Client: Which surface of the target does this binder cover? The target is a DinB-like domain-containing protein from a Chloroflexota bacterium, and the binder is a 64-residue minibinder.

Target: MNAVDVLMYGQREIESRIGRLRADDWVAIALGVWTTKDLVGHLGAFEARFADVLATFVGEPTVTDLLRVSPATFNDDQAAIRRDWPVDDVLSELRKAHERVMDFAARVAPDSWREVGTIPWYGPQYALDDLVAYTMYGHKREHAPQLQQVLERSGR

Starting binder: RLAFLDNIDREELRALVQWMRYRLAEGNEELVVDFFKRFLGEVLGEEKAKNVTEEDVKELFKEF

Consultant: It covers a mostly helical patch, where the target's Tyr9, Tyr134 and Tyr137 lie among charged residues such as Arg12, Asp129, Asp130 and Arg141. The structures, and every verdict on whether binding rises, falls or holds, are computed rather than measured. Each step mutates the baseline, the best binder so far.

Client: Give me a call on tryptophan in place of Phe35: keep, cut, or indifferent?

Consultant: Cut; predicted binding worsens. Phe35, in the binder's third helix, rests against target Ala133, Tyr134 and Tyr137. The mutant has no reliable pose, so the larger ring may be hard to seat in this sequence.

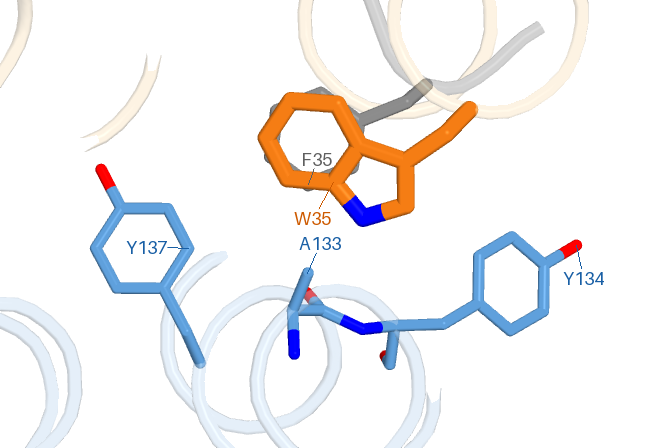
Tryptophan in place of Phe35 near target Ala133, Tyr134 and Tyr137, with the old side chain gray, the new orange and target residues blue. Each close-up shows one of several predicted models, with close polar atoms joined by dashes; only those that persist from model to model count as bonds in the text.

Client: I'm worried threonine in place of Glu11, serine in place of Glu12 and glutamine in place of Arg23 might wreck binding. Should I be?

Consultant: Yes, binding is predicted to worsen. In the second helix, Glu12 forms salt bridges with target Arg12 and Arg141, and Arg23 with target Asp129 and Asp130. Losing those charges may explain why no pose settles.

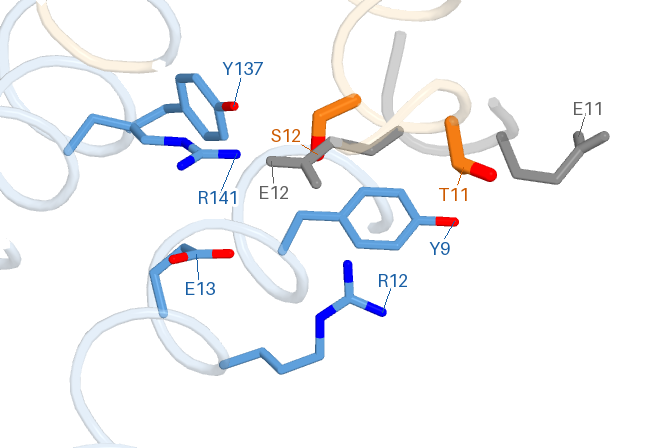
Serine in place of Glu12 and threonine in place of Glu11, overlaid on the baseline pose near target Tyr9, Arg12 and Arg141.

Client: What's the likely effect of tyrosine in place of Glu11, histidine in place of Arg23 and leucine in place of Glu42?

Consultant: Likely a loss in binding, with uncertain placement. Mostly neutral histidine is a poor partner for the target's aspartates, but Glu42's contact with target Arg141 and Glu142 is also altered, so blame is unclear.

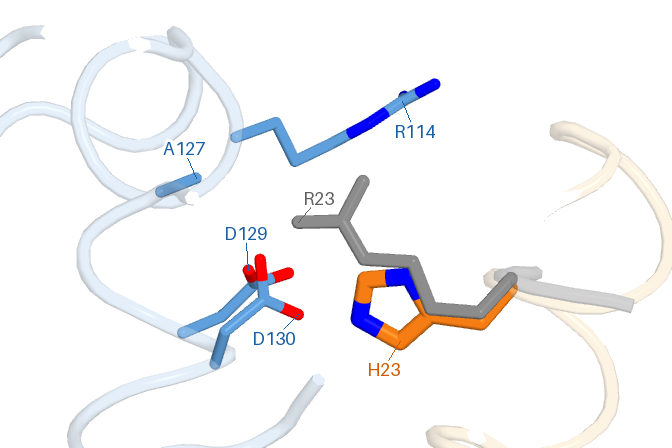
Histidine in place of Arg23, overlaid on the baseline pose near target Asp129 and Asp130.

Client: Your call on asparagine in place of Glu11, with methionine in place of both Leu16 and Phe35?

Consultant: Cut; modelled binding worsens, and no dependable pose emerges. Leu16 lies against target Val6 and Tyr137. Flexible methionines may fill this hydrophobic area less snugly than leucine and a ring.

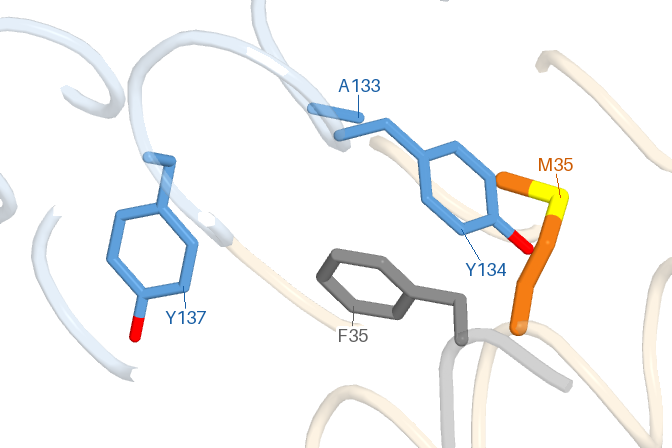
Methionine in place of Phe35, overlaid on the baseline pose near target Ala133, Tyr134 and Tyr137.

Client: Should I worry about methionine in place of Asn28 with tryptophan in place of Phe35?

Consultant: No, they should greatly enhance predicted binding, and they enter the baseline. Loop residue 28, previously without a steady contact, now meets target Gln125. Trp35 hydrogen-bonds to target Ala133's backbone, which phenylalanine's ring cannot do. Since tryptophan alone fares worse, it seems to need Met28.

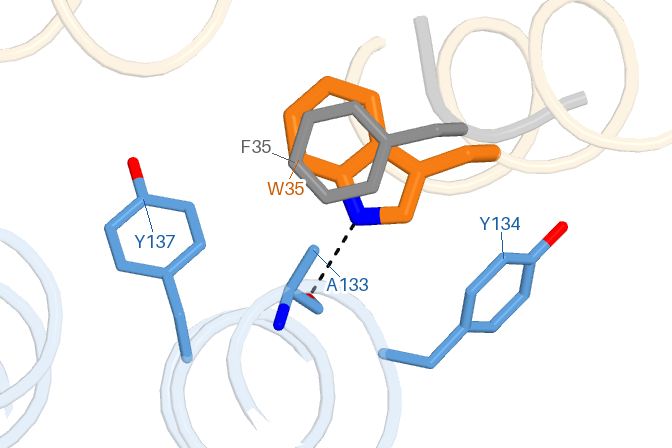
Tryptophan in place of Phe35 beside target Ala133, Tyr134 and Tyr137.

Client: What's the likely effect of isoleucine in place of Asn7, alanine in place of Glu42 and aspartate in place of Asn51?

Consultant: Likely a gain, so all three stay. Positions 7 and 51 have no lasting target contact. Ala42 still touches target Arg141 and Glu142, perhaps with less repulsion from the latter, though no mutation is isolated.

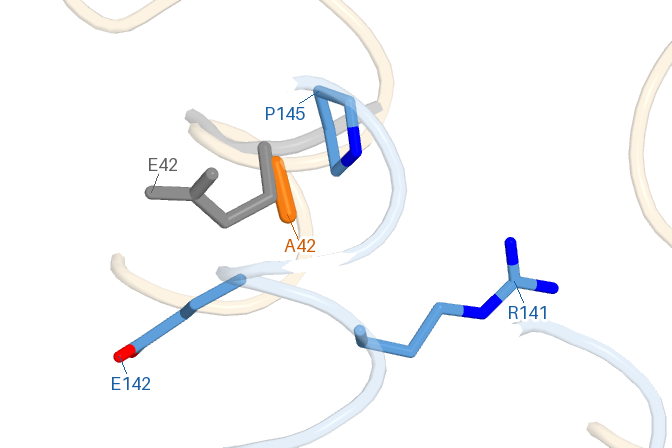
Alanine in place of Glu42 beside target Arg141, Glu142 and Pro145.

Client: Keep or cut histidine in place of Trp19?

Consultant: Cut; predicted binding falls sharply, with no convincing pose. From the second helix, Trp19 spans target Met1, Asp129, Ala133 and Tyr134 and hydrogen-bonds to Asp130. Histidine probably covers too little of that surface.

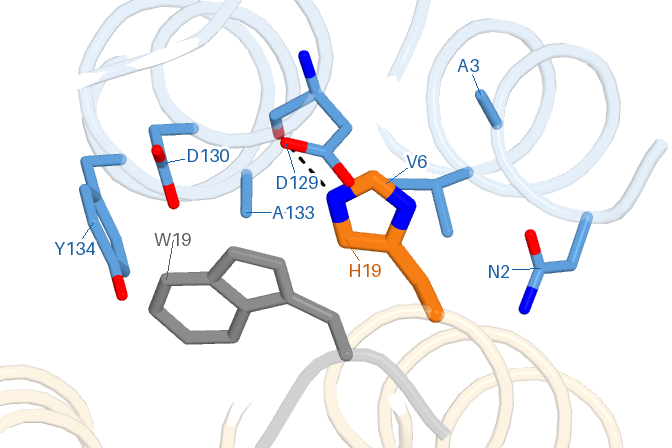
Histidine in place of Trp19 near target Asp130, Ala133 and Tyr134.

Client: Might glutamine in place of Glu12 wreck binding?

Consultant: Yes, it is predicted to worsen greatly, leaving the pose unresolved. Glutamine keeps the size and could still hydrogen-bond to target Tyr137, so the charge facing target Arg12 and Arg141 appears essential.

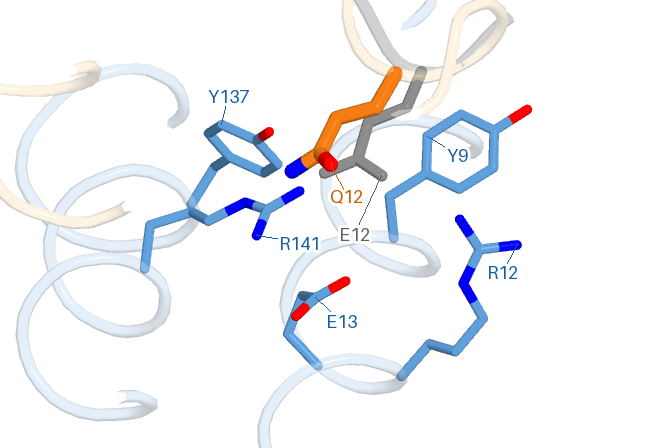
Glutamine in place of Glu12, overlaid on the baseline pose near target Arg12, Tyr137 and Arg141.

Client: What would tryptophan in place of Leu31, valine in place of Trp35 and asparagine in place of Arg38 do?

Consultant: Likely a large loss, without a trustworthy pose. All three original residues touch target Tyr134 from the third helix, so reshaping them together plausibly spoils the fit around that ring.

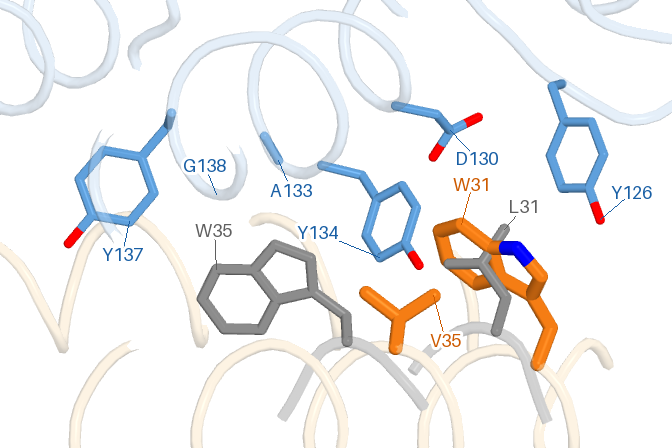
Valine in place of Trp35 and tryptophan in place of Leu31 near target Tyr126, Tyr134 and Tyr137.

Client: Give me a call on asparagine in place of Glu12 and lysine in place of Gln18.

Consultant: Cut; computed binding drops steeply and placement is unclear. Gln18 only grazes target Met1 and Asn2, so I suspect the loss of Glu12's charge again.

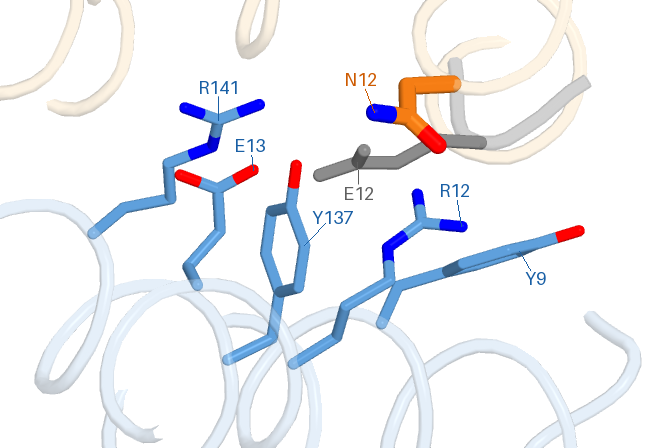
Asparagine in place of Glu12, overlaid on the baseline pose near target Arg12 and Arg141.

Client: Should phenylalanine in place of Arg23, serine in place of Leu31 and isoleucine in place of Trp35 worry me?

Consultant: Yes, binding is predicted to be much worse, with no settled pose. They remove the charge facing the target's aspartates and shrink the side chains covering target Tyr126 and Tyr134. Any could be responsible.

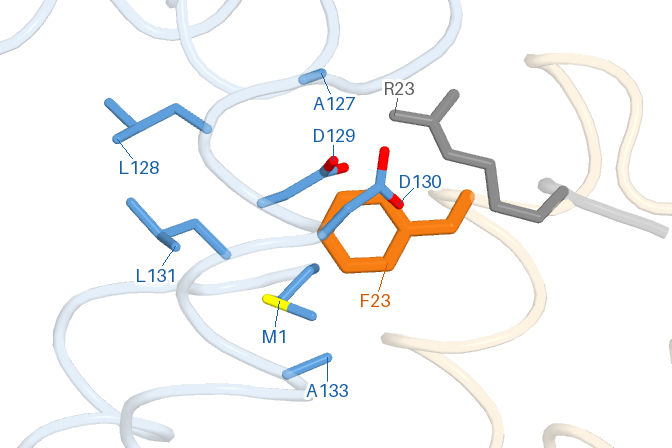
Phenylalanine in place of Arg23, overlaid on the baseline pose near target Asp129 and Asp130.

Client: What's the likely effect of valine in place of Ile8?

Consultant: Likely a large gain, and it joins the baseline. In this loop, isoleucine only brushes target Arg141, whereas the smaller valine nestles against it. Binder Arg23 also trades target Asp129 for Gln125's backbone. These shifts don't fully explain so large a gain.

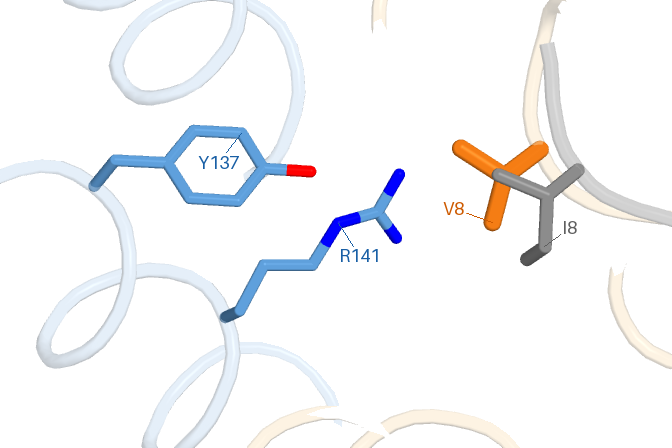
Valine in place of Ile8 beside target Tyr137 and Arg141.

Client: Keep or cut phenylalanine in place of Trp35 with glutamine in place of Glu63?

Consultant: Cut; predicted binding is far worse. Phenylalanine retains the packing but loses the hydrogen bonds to target Ala133 and Tyr134, and binder Leu16 leaves target Val6. Position 63 is off the interface, making the ring the likelier cause.

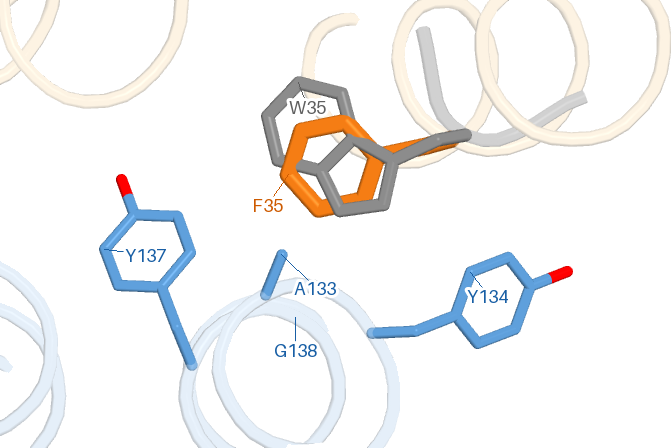
Phenylalanine in place of Trp35 beside target Ala133, Tyr134 and Tyr137.

Client: Could isoleucine in place of Glu12 and valine in place of Ala15 hurt?

Consultant: Yes, badly, by prediction, and the pose is uncertain. Isoleucine cannot pair with the target's arginines. Ala15 skims target Met1, Asn2 and Val6, where valine might add crowding.

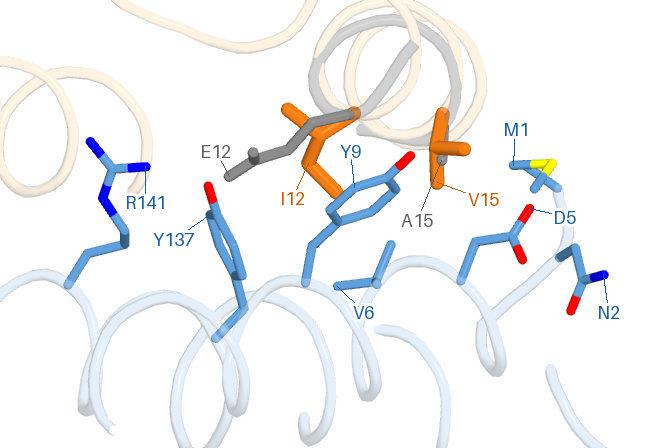
Isoleucine in place of Glu12 and valine in place of Ala15 near target Val6, Tyr9 and Arg141.

Client: What should I expect from proline in place of Leu31?

Consultant: Likely a large loss, with no reliable placement. Leu31 lies against target Tyr126 and Tyr134, with a backbone hydrogen bond to the latter. Proline offers less reach and may distort the helix.

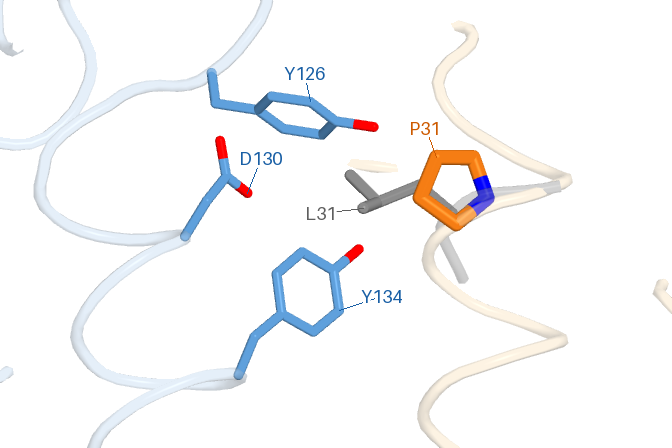
Proline in place of Leu31 near target Tyr126 and Tyr134.

Client: Your call on aspartate in place of Glu11?

Consultant: Indifferent; predicted binding is about flat, so Glu11 stays. Either acid makes only glancing contact with target Tyr9, so length seems unimportant.

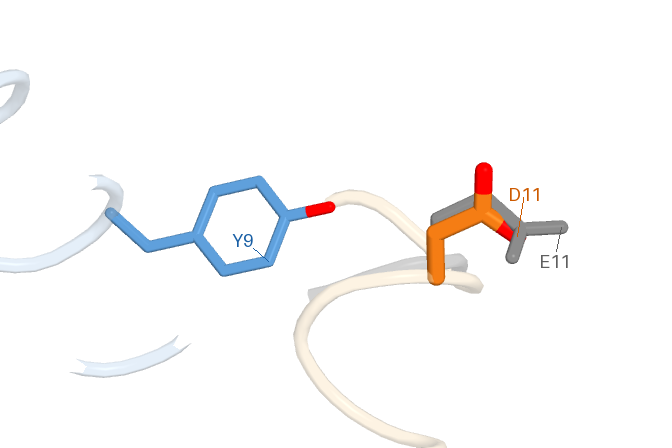
Aspartate in place of Glu11 beside target Tyr9.

Client: I'm worried about phenylalanine in place of Glu12. Should I be?

Consultant: Yes, binding is predicted to worsen greatly, and no pose holds. A ring might suit target Tyr9 and Tyr137, but like every replacement tried here, it cannot form the salt bridges.

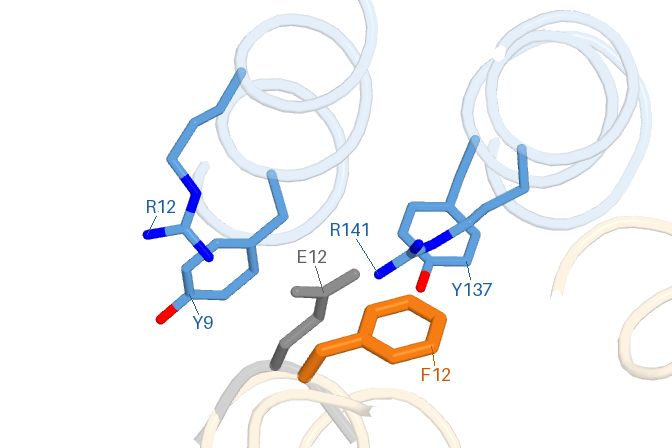
Phenylalanine in place of Glu12, overlaid on the baseline pose near target Tyr9, Arg12, Tyr137 and Arg141.

Client: What's the likely effect of asparagine in place of Asp34?

Consultant: Likely a gain, and the baseline takes it. Both residues hydrogen-bond from the third helix to target Tyr134, so contacts don't explain it. A neutral amide may be easier to shield from water.

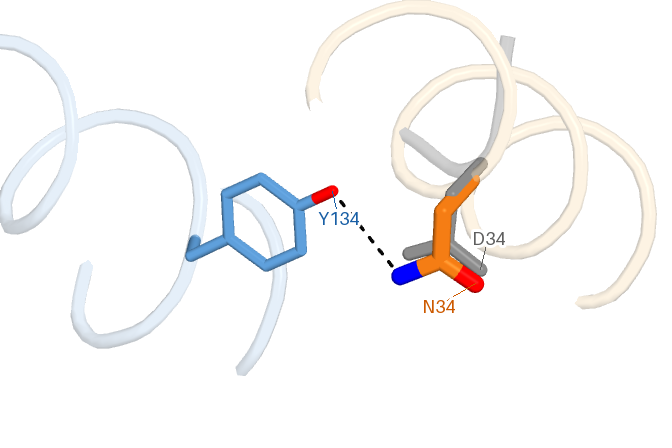
Asparagine in place of Asp34 beside target Tyr134.

Client: Keep or cut serine in place of Val8 with lysine in place of Arg23?

Consultant: Cut; modelled binding worsens. Serine loses contact with target Arg141. Lysine pairs with target Asp129 and Asp130 but gives up the hydrogen bond to Gln125's backbone. Either loss could matter.

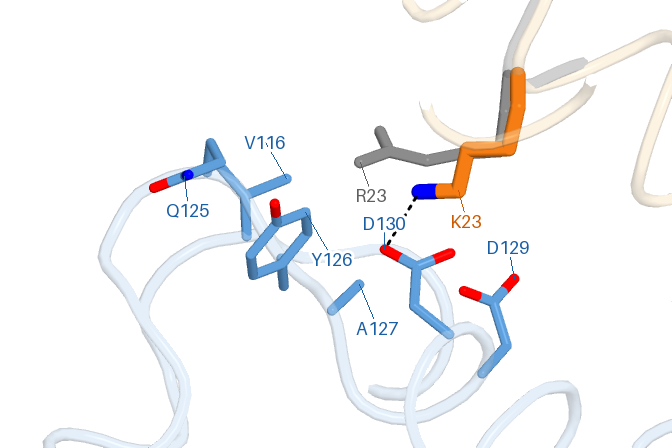
Lysine in place of Arg23 near target Gln125, Asp129 and Asp130.

Client: Which design comes out best?

Consultant: The one carrying Ile7, Val8, Met28, Asn34, Trp35, Ala42 and Asp51. It is predicted to bind far better than the start, with a confidently modelled interface.

Final binder: RLAFLDIVDREELRALVQWMRYRLAEGMEELVVNWFKRFLGAVLGEEKAKDVTEEDVKELFKEF

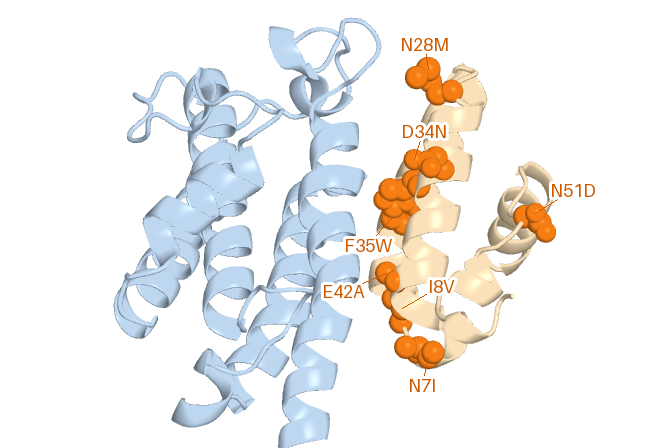
The final complex, with the target pale blue, the binder pale orange and side chains that differ from the start as orange spheres.

Client: So what does this target want from a binder?

Consultant: The predictions favor large hydrophobic side chains over its tyrosine patch, flanked by matching charges. On the binder, that means tryptophan at 19, leucine at 31, and tryptophan at 35 accompanied by methionine at 28. They favor glutamate at 12 for the target's arginines, valine at 8 against target Arg141, and neutral asparagine at 34. Arginine at 23 and alanine at 42 also look suitable, though their evidence comes from combined mutations. They argue against removing the charge at 12, shrinking the rings at 19 or 35, and putting proline at 31.